Reading a Binder Against a Ribbon-Helix-Helix Protein

The target is a ribbon-helix-helix domain-containing protein from Pseudomonadota.

Target sequence: MHAPPPPPPQLQKRSLSLYGHRTSIALEAEFWQVLETMARAEQLALAAFIARLDRHRPPEQTLASLLRLTALRFALNQAPSAPV
Starting binder sequence: SYEDYYDDELDELEAFFARLMYKLLKLVLAARRNGESSEEIREAIAKYYYIILKISAYLFKKYREAAN

The two are predicted to dock like this:
């Protein structure tokens, strides 16, 4: 008897203004949280941070895939923070 | 920019890639909640991260071939 596949992760859709055009992006909440942390660390609005990444995106890569990979790479490489 | 032309195989691989990246992010975040260092986390998931990089390179190549 086969177990059913797990349910898909919950996506959060956000509308952002990129290059003067509204873009709808759907990512899991944890990815949004990491991207917001990265933008905050650079003192950028989230839309500005994402627009900068999109500027250097190869045309073969989707924006959602770029953002997921960017967030994962940051999470793997960030220095540990001592919780207080 | 070729209207309504999608390769279903590429869409399925993209979805698998997104799901794999999500699973790894969840593992990284859980490990940090348990107090593991960045080095311990990288060691624990190194083979999965390697798989992500290989899938990313493969998708990049397939998209270039589809655009040809």
């Amino acid at each position: 008897m086969h177990a059913p596949p797990p349910p898909p992760p919950q996506l959060q859709k956000r509308s952002l203004s990129l290059y003067g055009h509204r873009t709808s992006i759907a990512l899991e909440a944890e990815f949004w949280q990491v991207l917001e942390t990265m933008a905050r660390a650079e003192q950028l609005a989230l839309a500005a941070f994402i627009a900068r990444l999109d500027r250097h995106r190869p045309p073969e890569q989707t924006l959602a895939s770029l953002l997921r990979l960017t967030a994962l790479r940051f999470a793997l490489n960030q220095a540990p923070s001592a919780p207080v | 920019s070729y209207e309504d032309y999608y390769d279903d195989e590429l869409d399925e691989l993209e979805a698998f890639f997104a799901r794999l990246m999500y699973k790894l992010l969840k593992l990284v975040l859980a490990a940090r909640r348990n107090g593991e260092s960045s080095e311990e986390i990288r060691e624990a998931i190194a083979k999965y991260y390697y798989i992500i990089l290989k899938i990313s390179a493969y998708l990049f190549k397939k998209y270039r071939e589809a655009a040809n």

Every structure and every effect described here was computed from models of the interface; none was measured in an experiment.

1. Would the Y22R, R42K mutant hurt the binder's grip on the target, taking the starting design as the first reference? Tyr22, on the binder's first helix, packs on the target's Pro9, Glu28, Glu30 and Phe31 and hydrogen-bonds to Glu30. Arg42, on the second helix, hydrogen-bonds to Asn77 and to the backbone of Leu76 and Asn77. Yes, the prediction is weaker binding, and the reference stays. Arg22 forms a salt bridge with Glu30 but no longer packs on Pro9, while Lys42 finds no steady partner. Losing the aromatic ring probably matters, though the two changes came together.

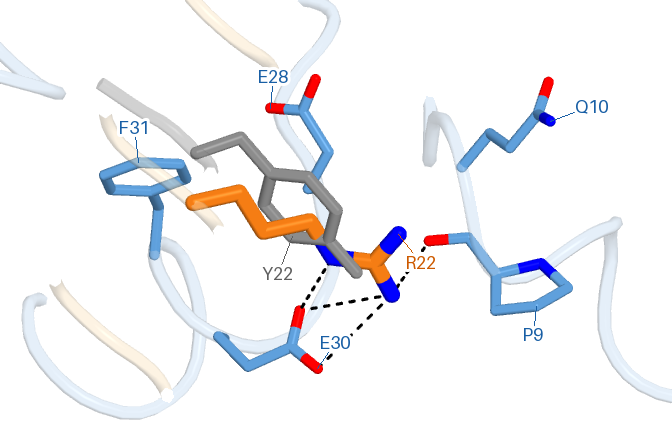
Close-up of Y22R beside the target's Pro9, Gln10, Glu28, Glu30 and Phe31, with the old side chain gray, the new one orange and the target's residues blue. These views use one predicted model apiece and draw its polar contacts as dashes; the description keeps to bonds found in a majority of the models.

2. Say whether M21Q, R42E and Y63F together raise binding. On the first helix, Met21 packs on the target's Arg68, Leu69 and Leu72. On the second, Arg42 makes the hydrogen bonds just described and Tyr63 packs on Glu60. They don't; predicted binding is about flat, so the reference stays. Gln21 keeps only Leu72, Glu42 has no steady contact, and Phe63 still packs on Glu60. Binder residue Arg64 also loses its salt bridge with Glu60. The contacts alone don't explain why so many losses cost so little.

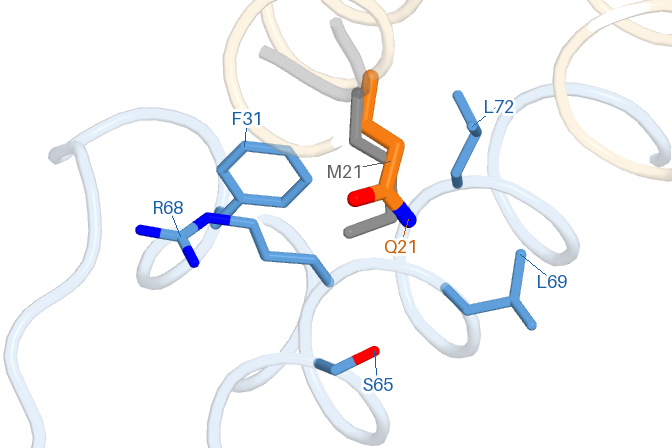
Close-up of M21Q with the target's Phe31, Ser65, Arg68, Leu69 and Leu72.

3. Were the binder to carry Y22L, L25E and Y63W, how would it fare against the target relative to the reference? Tyr22 and Tyr63 have the roles already seen, and Leu25, also on the first helix, packs on the target's Glu30, Phe31 and Leu72. Likely far worse, by prediction, so the reference stays. The model cannot settle on a trustworthy placement, leaving no new contacts to read. A likely contributor is Glu25, which would put a negative charge among greasy residues and close to the target's own Glu30.

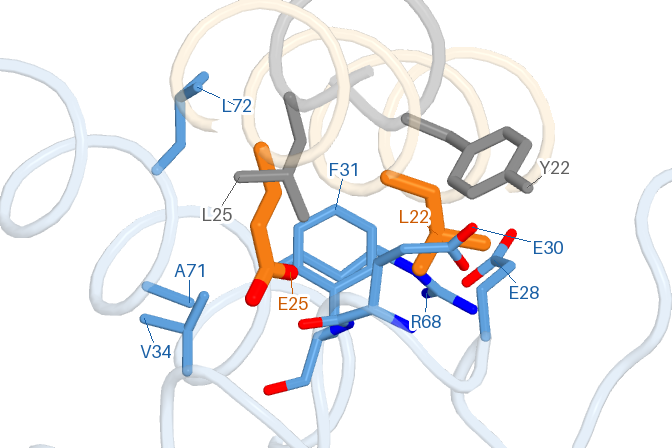
Close-up of Y22L and L25E, laid onto the reference's pose, near the target's Glu30, Phe31 and Leu72.

4. Assess whether the A18R, S38K mutant is likely to gain or lose affinity for the target. Ala18, on the first helix, packs on the target's Arg68. Ser38, at the start of the second helix, only grazes Leu76, Ala79 and Pro80. It is predicted to gain affinity, and it becomes the reference. Arg18 pairs with Glu28, despite sitting near the like-charged Arg68. Lys38 hydrogen-bonds to the backbone of Asn77 and packs on Asn77 and Ala79, while its own backbone bonds with that of Pro80. Longer, charged side chains probably reach more of the target here, but the pair can't be split.

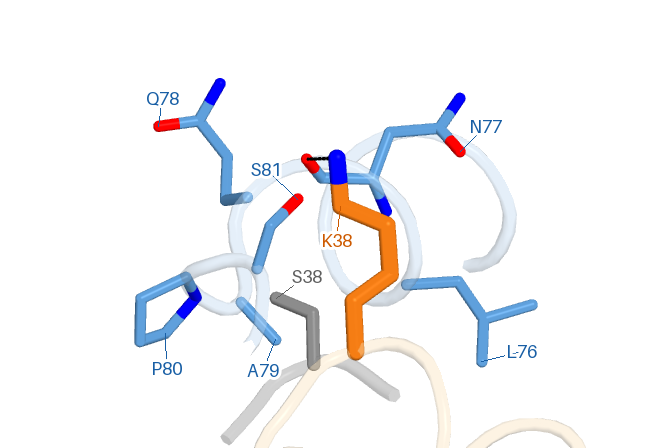
Close-up of S38K with the target's Leu76, Asn77, Ala79 and Pro80.

5. Could R18N, L24K and F60Y cost the binder some of its grip on the target? Arg18 has its salt bridge with the target's Glu28, Leu24 on the first helix packs on Leu72, and Phe60, late in the second helix, packs on Glu60 and Gln61. Yes, the grip is predicted to loosen greatly, and the reference stays. Again no dependable placement emerges, so the new side chains can't be read. Lysine's charge is a poor match for greasy Leu72, which may be part of the trouble.

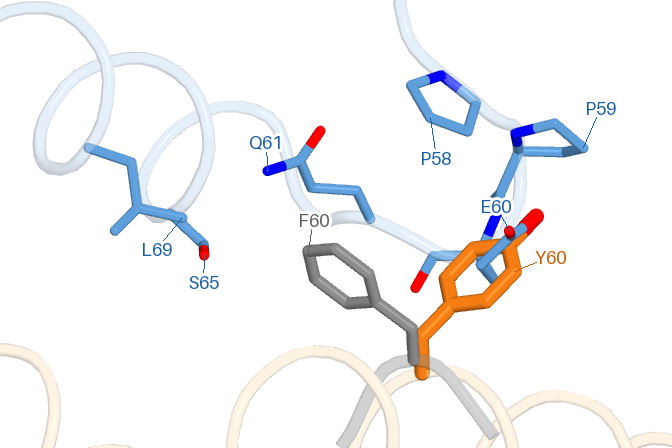
Close-up of F60Y, laid onto the reference's pose, near the target's Glu60, Gln61 and Leu69.

6. Would the Y49L, F60D, Y63F mutant hurt the binder's grip on the target? All three positions lie on the second helix: Tyr49 packs on the target's Leu72, Phe60 on Glu60 and Gln61, and Tyr63 on Glu60 and Thr62. Yes, it is predicted to weaken binding, and the reference stays. None of the three new side chains holds a steady contact. Asp60 would probably be repelled by the target's Glu60, since both are negative, but the shares of the other two changes are unknown.

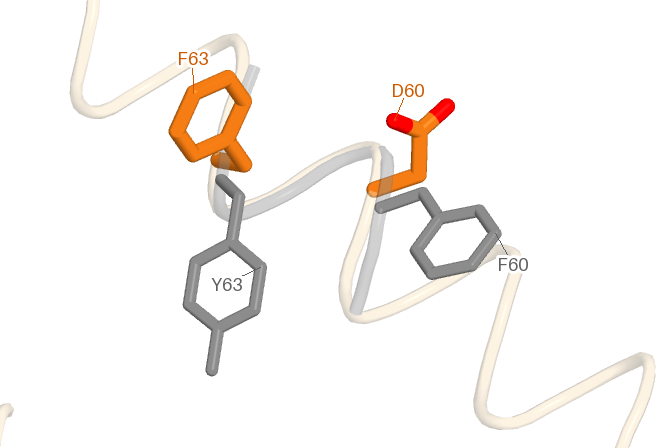
Close-up of F60D and Y63F, with the old binder laid onto the new pose and no target residue near enough to be drawn.

7. Say whether R19K with K38D raises binding. Arg19, on the first helix, merely brushes the target's Pro8. Lys38 bonds to the backbone of Asn77, packs on Asn77 and Ala79, and pairs backbone to backbone with Pro80. It doesn't; it is predicted to lower binding sharply, and the reference stays. Asp38 hardly meets Asn77, and Lys19 has no steady contact. Elsewhere, binder residue Lys26 loses its salt bridge with the target's Glu30. Aspartate is shorter than lysine and oppositely charged, so it probably cannot replace what Lys38 does.

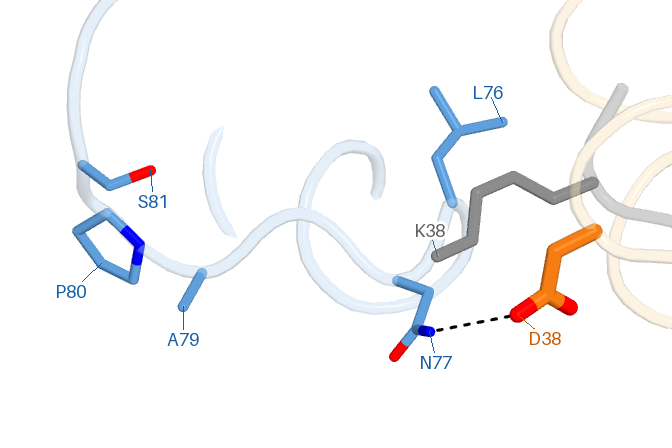
Close-up of K38D with the target's Leu76, Asn77, Ala79 and Pro80.

8. Were the binder to carry F17E, M21F and K26M, how would it fare against the target relative to the reference? All three sit on the first helix. Phe17 just touches the target's Ser65, Met21 packs on Arg68 and Leu69, and Lys26 packs on Glu30 and forms a salt bridge with it. Likely better, by prediction, so this mutant becomes the reference. Phe21 spreads over Phe31, Arg68, Leu69 and Leu72, Glu17 still only touches Ser65, and Met26 still packs on Glu30. The salt bridge at 26 therefore seems dispensable in this combination.

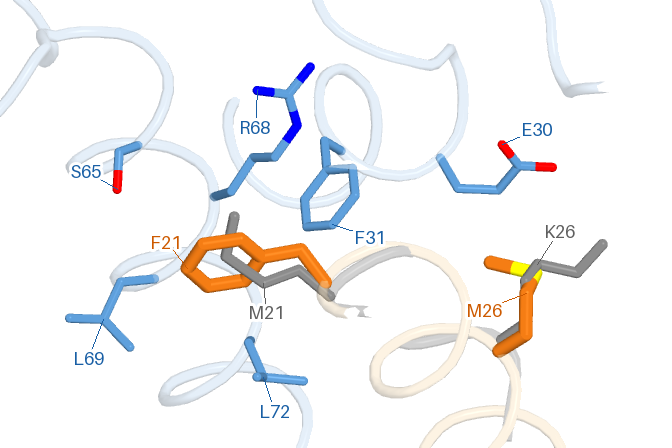
Close-up of M21F and K26M with the target's Glu30, Phe31, Arg68, Leu69 and Leu72.

9. Assess whether the R18A, K38I, E39M mutant is likely to gain or lose affinity for the target. Arg18 now packs on the target's Leu11 and Arg68, Lys38 packs on Leu76, Asn77 and Ala79 and keeps its backbone pairing with Pro80, and neighboring Glu39 hydrogen-bonds to the backbone of Ala82. It is predicted to lose a great deal of affinity, and the reference stays. The binder shifts on the target: Ala18 packs only on Arg68, Ile38 just grazes Leu76, and Met39 touches nothing steadily. Methionine's greasy side chain probably cannot stand in for Glu39's hydrogen bond.

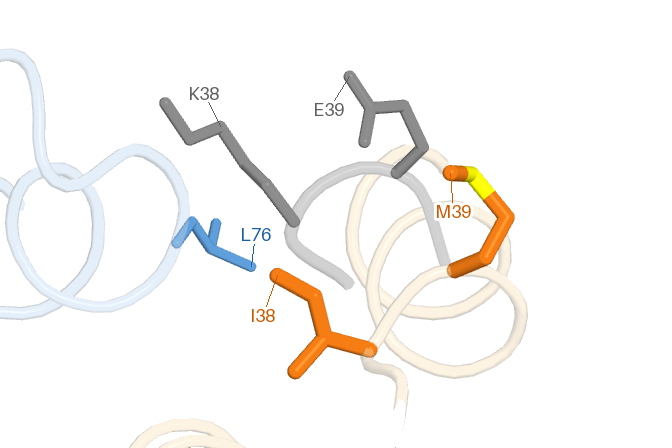
Close-up of K38I and E39M, with the old binder laid onto the new pose, near the target's Leu76.

10. Could L29P, E39R and R42E cost the binder some of its grip on the target? Leu29, on the first helix, barely reaches the target's Ala75. Glu39 holds the backbone of Ala82, and Arg42 packs on Leu76 and hydrogen-bonds to Asn77. Yes, the grip is predicted to loosen greatly, and the reference stays. The pose moves, none of the new side chains makes steady contact, and binder residue Arg32 loses its hydrogen bond to the backbone of Ala75. Proline fits poorly inside a helix, so L29P may disturb the binder itself.

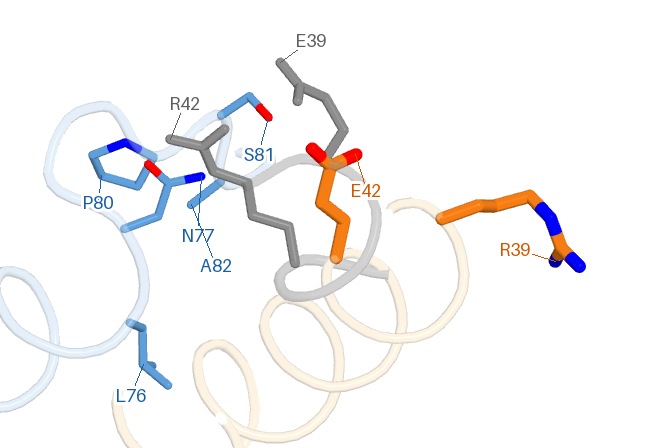
Close-up of E39R and R42E with the target's Leu76, Asn77, Ser81 and Ala82.

11. Would the E17I, L25N, V28Y mutant hurt the binder's grip on the target? On the first helix, Glu17 touches the target's Ser65 lightly, Leu25 packs on Glu30, Phe31 and Leu72, and Val28 packs on Ala75 and Leu76. Yes, it is predicted to weaken binding severely, and the reference stays. The model offers no reliable placement. Polar Asn25 is probably a poor substitute for leucine beside Phe31 and Leu72, though the bulkier Tyr28 can't be cleared.

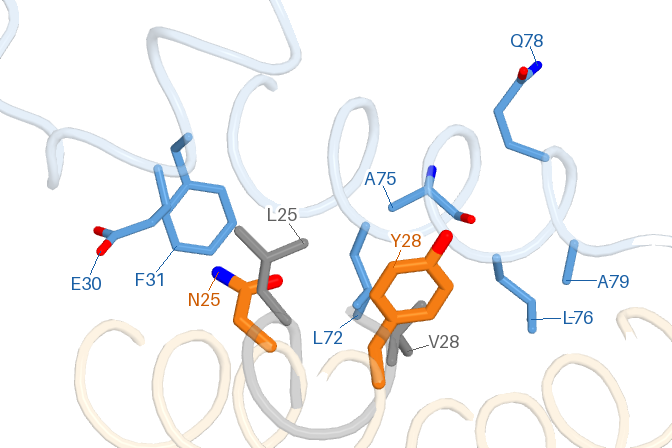
Close-up of L25N and V28Y, laid onto the reference's pose, near the target's Phe31, Leu72, Ala75 and Leu76.

12. Say whether F21Q, S37T, Y49F and F60A together raise binding. Phe21 packs on the target's Phe31, Arg68, Leu69 and Leu72; Ser37, in the loop between the helices, packs on Ala82; Tyr49 packs on Leu69 and Leu72 and hydrogen-bonds to Arg73; Phe60 packs on Glu60 and Gln61. They do, by prediction, and this mutant becomes the reference. Gln21 hydrogen-bonds to the backbone of Ser65 and packs on Arg68. Thr37 adds Ser81, Phe49 trades its hydrogen bond for packing on Leu76, and Ala60 keeps both old neighbors. Gln21's new polar bond may offset its lost greasy contact, but nothing separates the four changes.

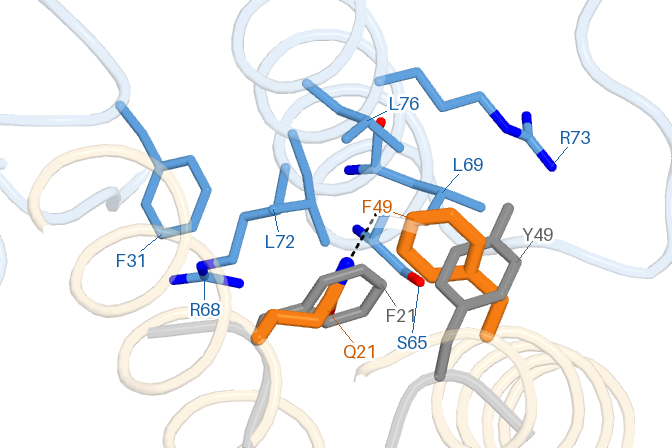
Close-up of F21Q and Y49F with the target's Ser65, Arg68, Leu69, Leu72 and Leu76.

13. Were the binder to carry E17F, R18S, M26Q and E39L, how would it fare against the target relative to the reference? Glu17 now hydrogen-bonds to the target's Ser65, Arg18 packs on Leu11, Glu28 and Arg68, Met26 packs on Glu30, and Glu39 holds the backbone of Ala82. Likely far worse, by prediction, so the reference stays. Ser18 bonds to Glu28 and Arg68, and Gln26 bonds to Glu30, yet Phe17 only skims Ser65 and Leu39 has no steady contact. Greasy side chains at 17 and 39 probably waste polar partners.

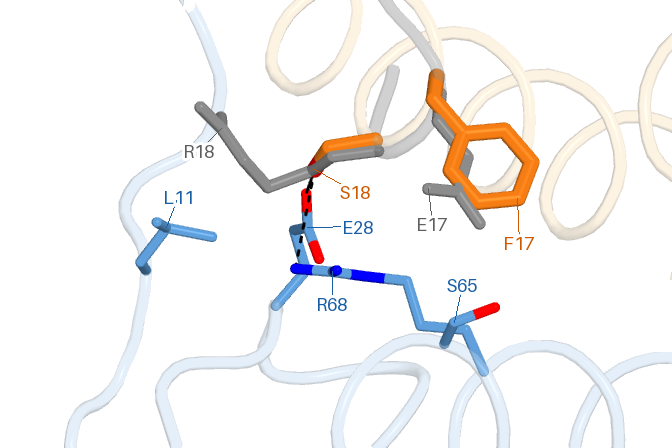
Close-up of E17F and R18S with the target's Leu11, Glu28, Ser65 and Arg68.

14. Assess whether the L24F, K38E, A60G mutant is likely to gain or lose affinity for the target. Leu24 packs on the target's Leu72, Lys38 has its bonds to Asn77 and Pro80 along with packing on Asn77 and Ala79, and Ala60 packs on Glu60 and Gln61. It is predicted to lose much of its affinity, and the reference stays. No firm placement results. Glu38 reverses lysine's charge, which probably doesn't suit this spot, but the other two changes may contribute.

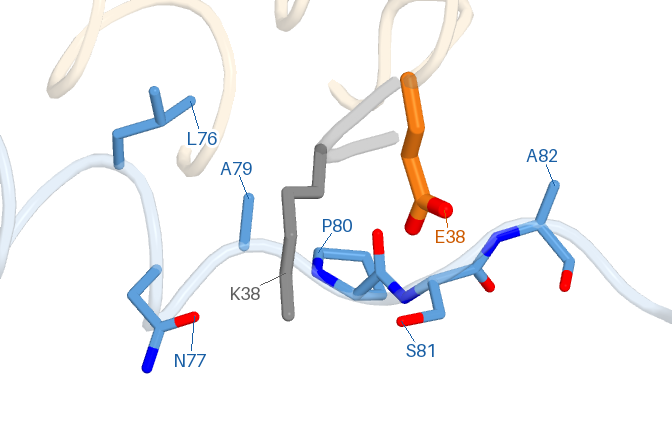
Close-up of K38E, laid onto the reference's pose, near the target's Asn77, Ala79 and Pro80.

15. Could R42E, I52L and L59I cost the binder some of its grip on the target? All are on the second helix. Arg42 now only packs on the target's Leu76, Ile52 skims Ser65 and Leu69, and Leu59 has no steady contact. No, the grip is predicted to tighten, and this mutant becomes the reference. Glu42 still packs on Leu76, Leu52 skims Leu69 and Leu72, and Ile59 remains without a contact. Binder residue Tyr63 regains Glu60, but Lys38 drops its bond to the backbone of Asn77. These mixed shifts don't clearly explain the gain.

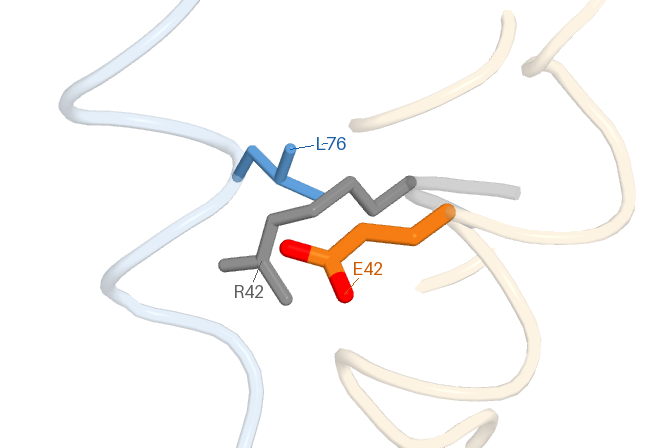
Close-up of R42E with the target's Leu76.

16. Would the L24V, M26Y, E39L mutant hurt the binder's grip on the target? Leu24 packs on the target's Leu72, Met26 on Glu30, and Glu39 on Ser81. Yes, it is predicted to weaken binding, and the reference stays. Val24 still packs on Leu72, but Tyr26 leaves Glu30 and just brushes Pro4 and Pro5, while Leu39 has no steady contact. Tyrosine's bulk may not fit where flexible methionine did.

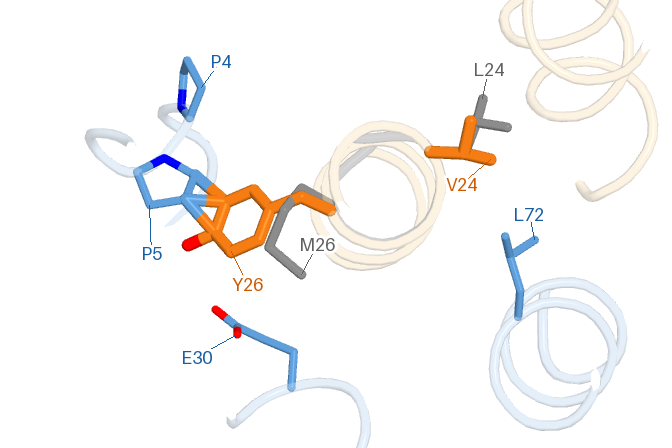
Close-up of L24V and M26Y with the target's Pro4, Pro5, Glu30 and Leu72.

17. Say whether Y6L, R32I and E36Y together raise binding. Tyr6, near the start of the first helix, has no steady contact. Arg32, near that helix's end, hydrogen-bonds to the backbone of the target's Ala75 and packs on Ala79. Glu36, in the loop, barely meets Ala79 and Pro80. They don't; they are predicted to lower it, and the reference stays. Ile32 still packs on Ala79 but cannot make arginine's hydrogen bond, a likely part of the loss. Leu6 touches nothing steadily, and Tyr36 only skims Pro80.

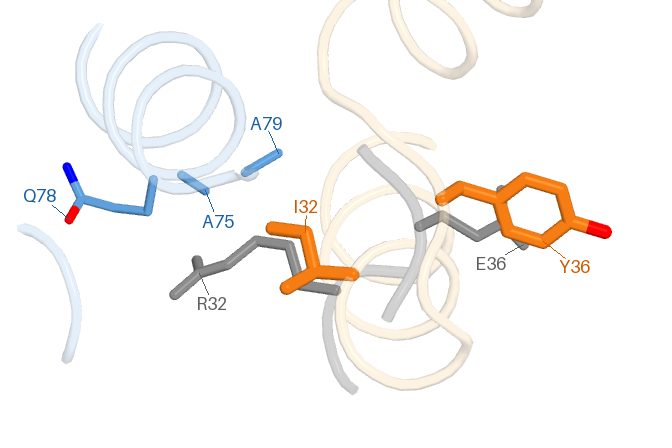
Close-up of R32I and E36Y with the target's Ala75, Gln78 and Ala79.

The best design overall is therefore the mutant that brought in R42E, I52L and L59I on top of the earlier accepted changes. It is predicted to bind far better than the starting design.

Final binder sequence: SYEDYYDDELDELEAFERRLQYKLLMLVLAARRNGETKEEIEEAIAKYFYILLKISAYIAKKYREAAN

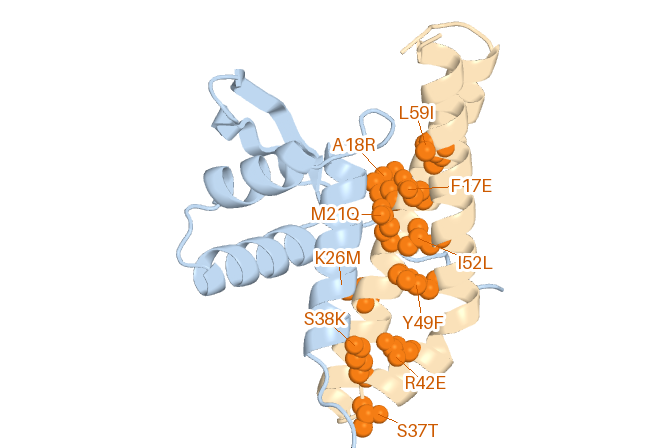
The whole final complex, with the target pale blue, the binder pale orange and the side chains that differ from the start shown as orange spheres.

What does this target want from a binder? The predictions favor a greasy stripe on the first helix: Leu24, Leu25 and Val28 against the target's Phe31, Leu72, Ala75 and Leu76, with Tyr22 adding an aromatic ring and a hydrogen bond to Glu30. Every replacement tried at these four positions came in a losing mutant, though always with company. Met26 suits Glu30 better than glutamine or tyrosine appears to, and position 21 tolerates methionine, phenylalanine or glutamine.

Around the stripe, polar side chains seem to earn their place: Glu17 near Ser65, Arg32 at the backbone of Ala75, and Lys38 and Glu39 at the target's stretch from Leu76 to Ala82. Changes to Lys38 always accompanied large predicted losses. Position 42 accepts glutamate in some combinations but not all. Farther along the second helix, Phe49 packs on Leu69 and Leu72, while Ala60, Tyr63 and Arg64 gather around Glu60, where Arg64 supplies a matching positive charge.

The predictions advise against acids at 25, 38 or 60, a charge at 24, greasy residues at 39, and proline within the first helix. Because changes always arrived in groups, each of these is a lean rather than a rule.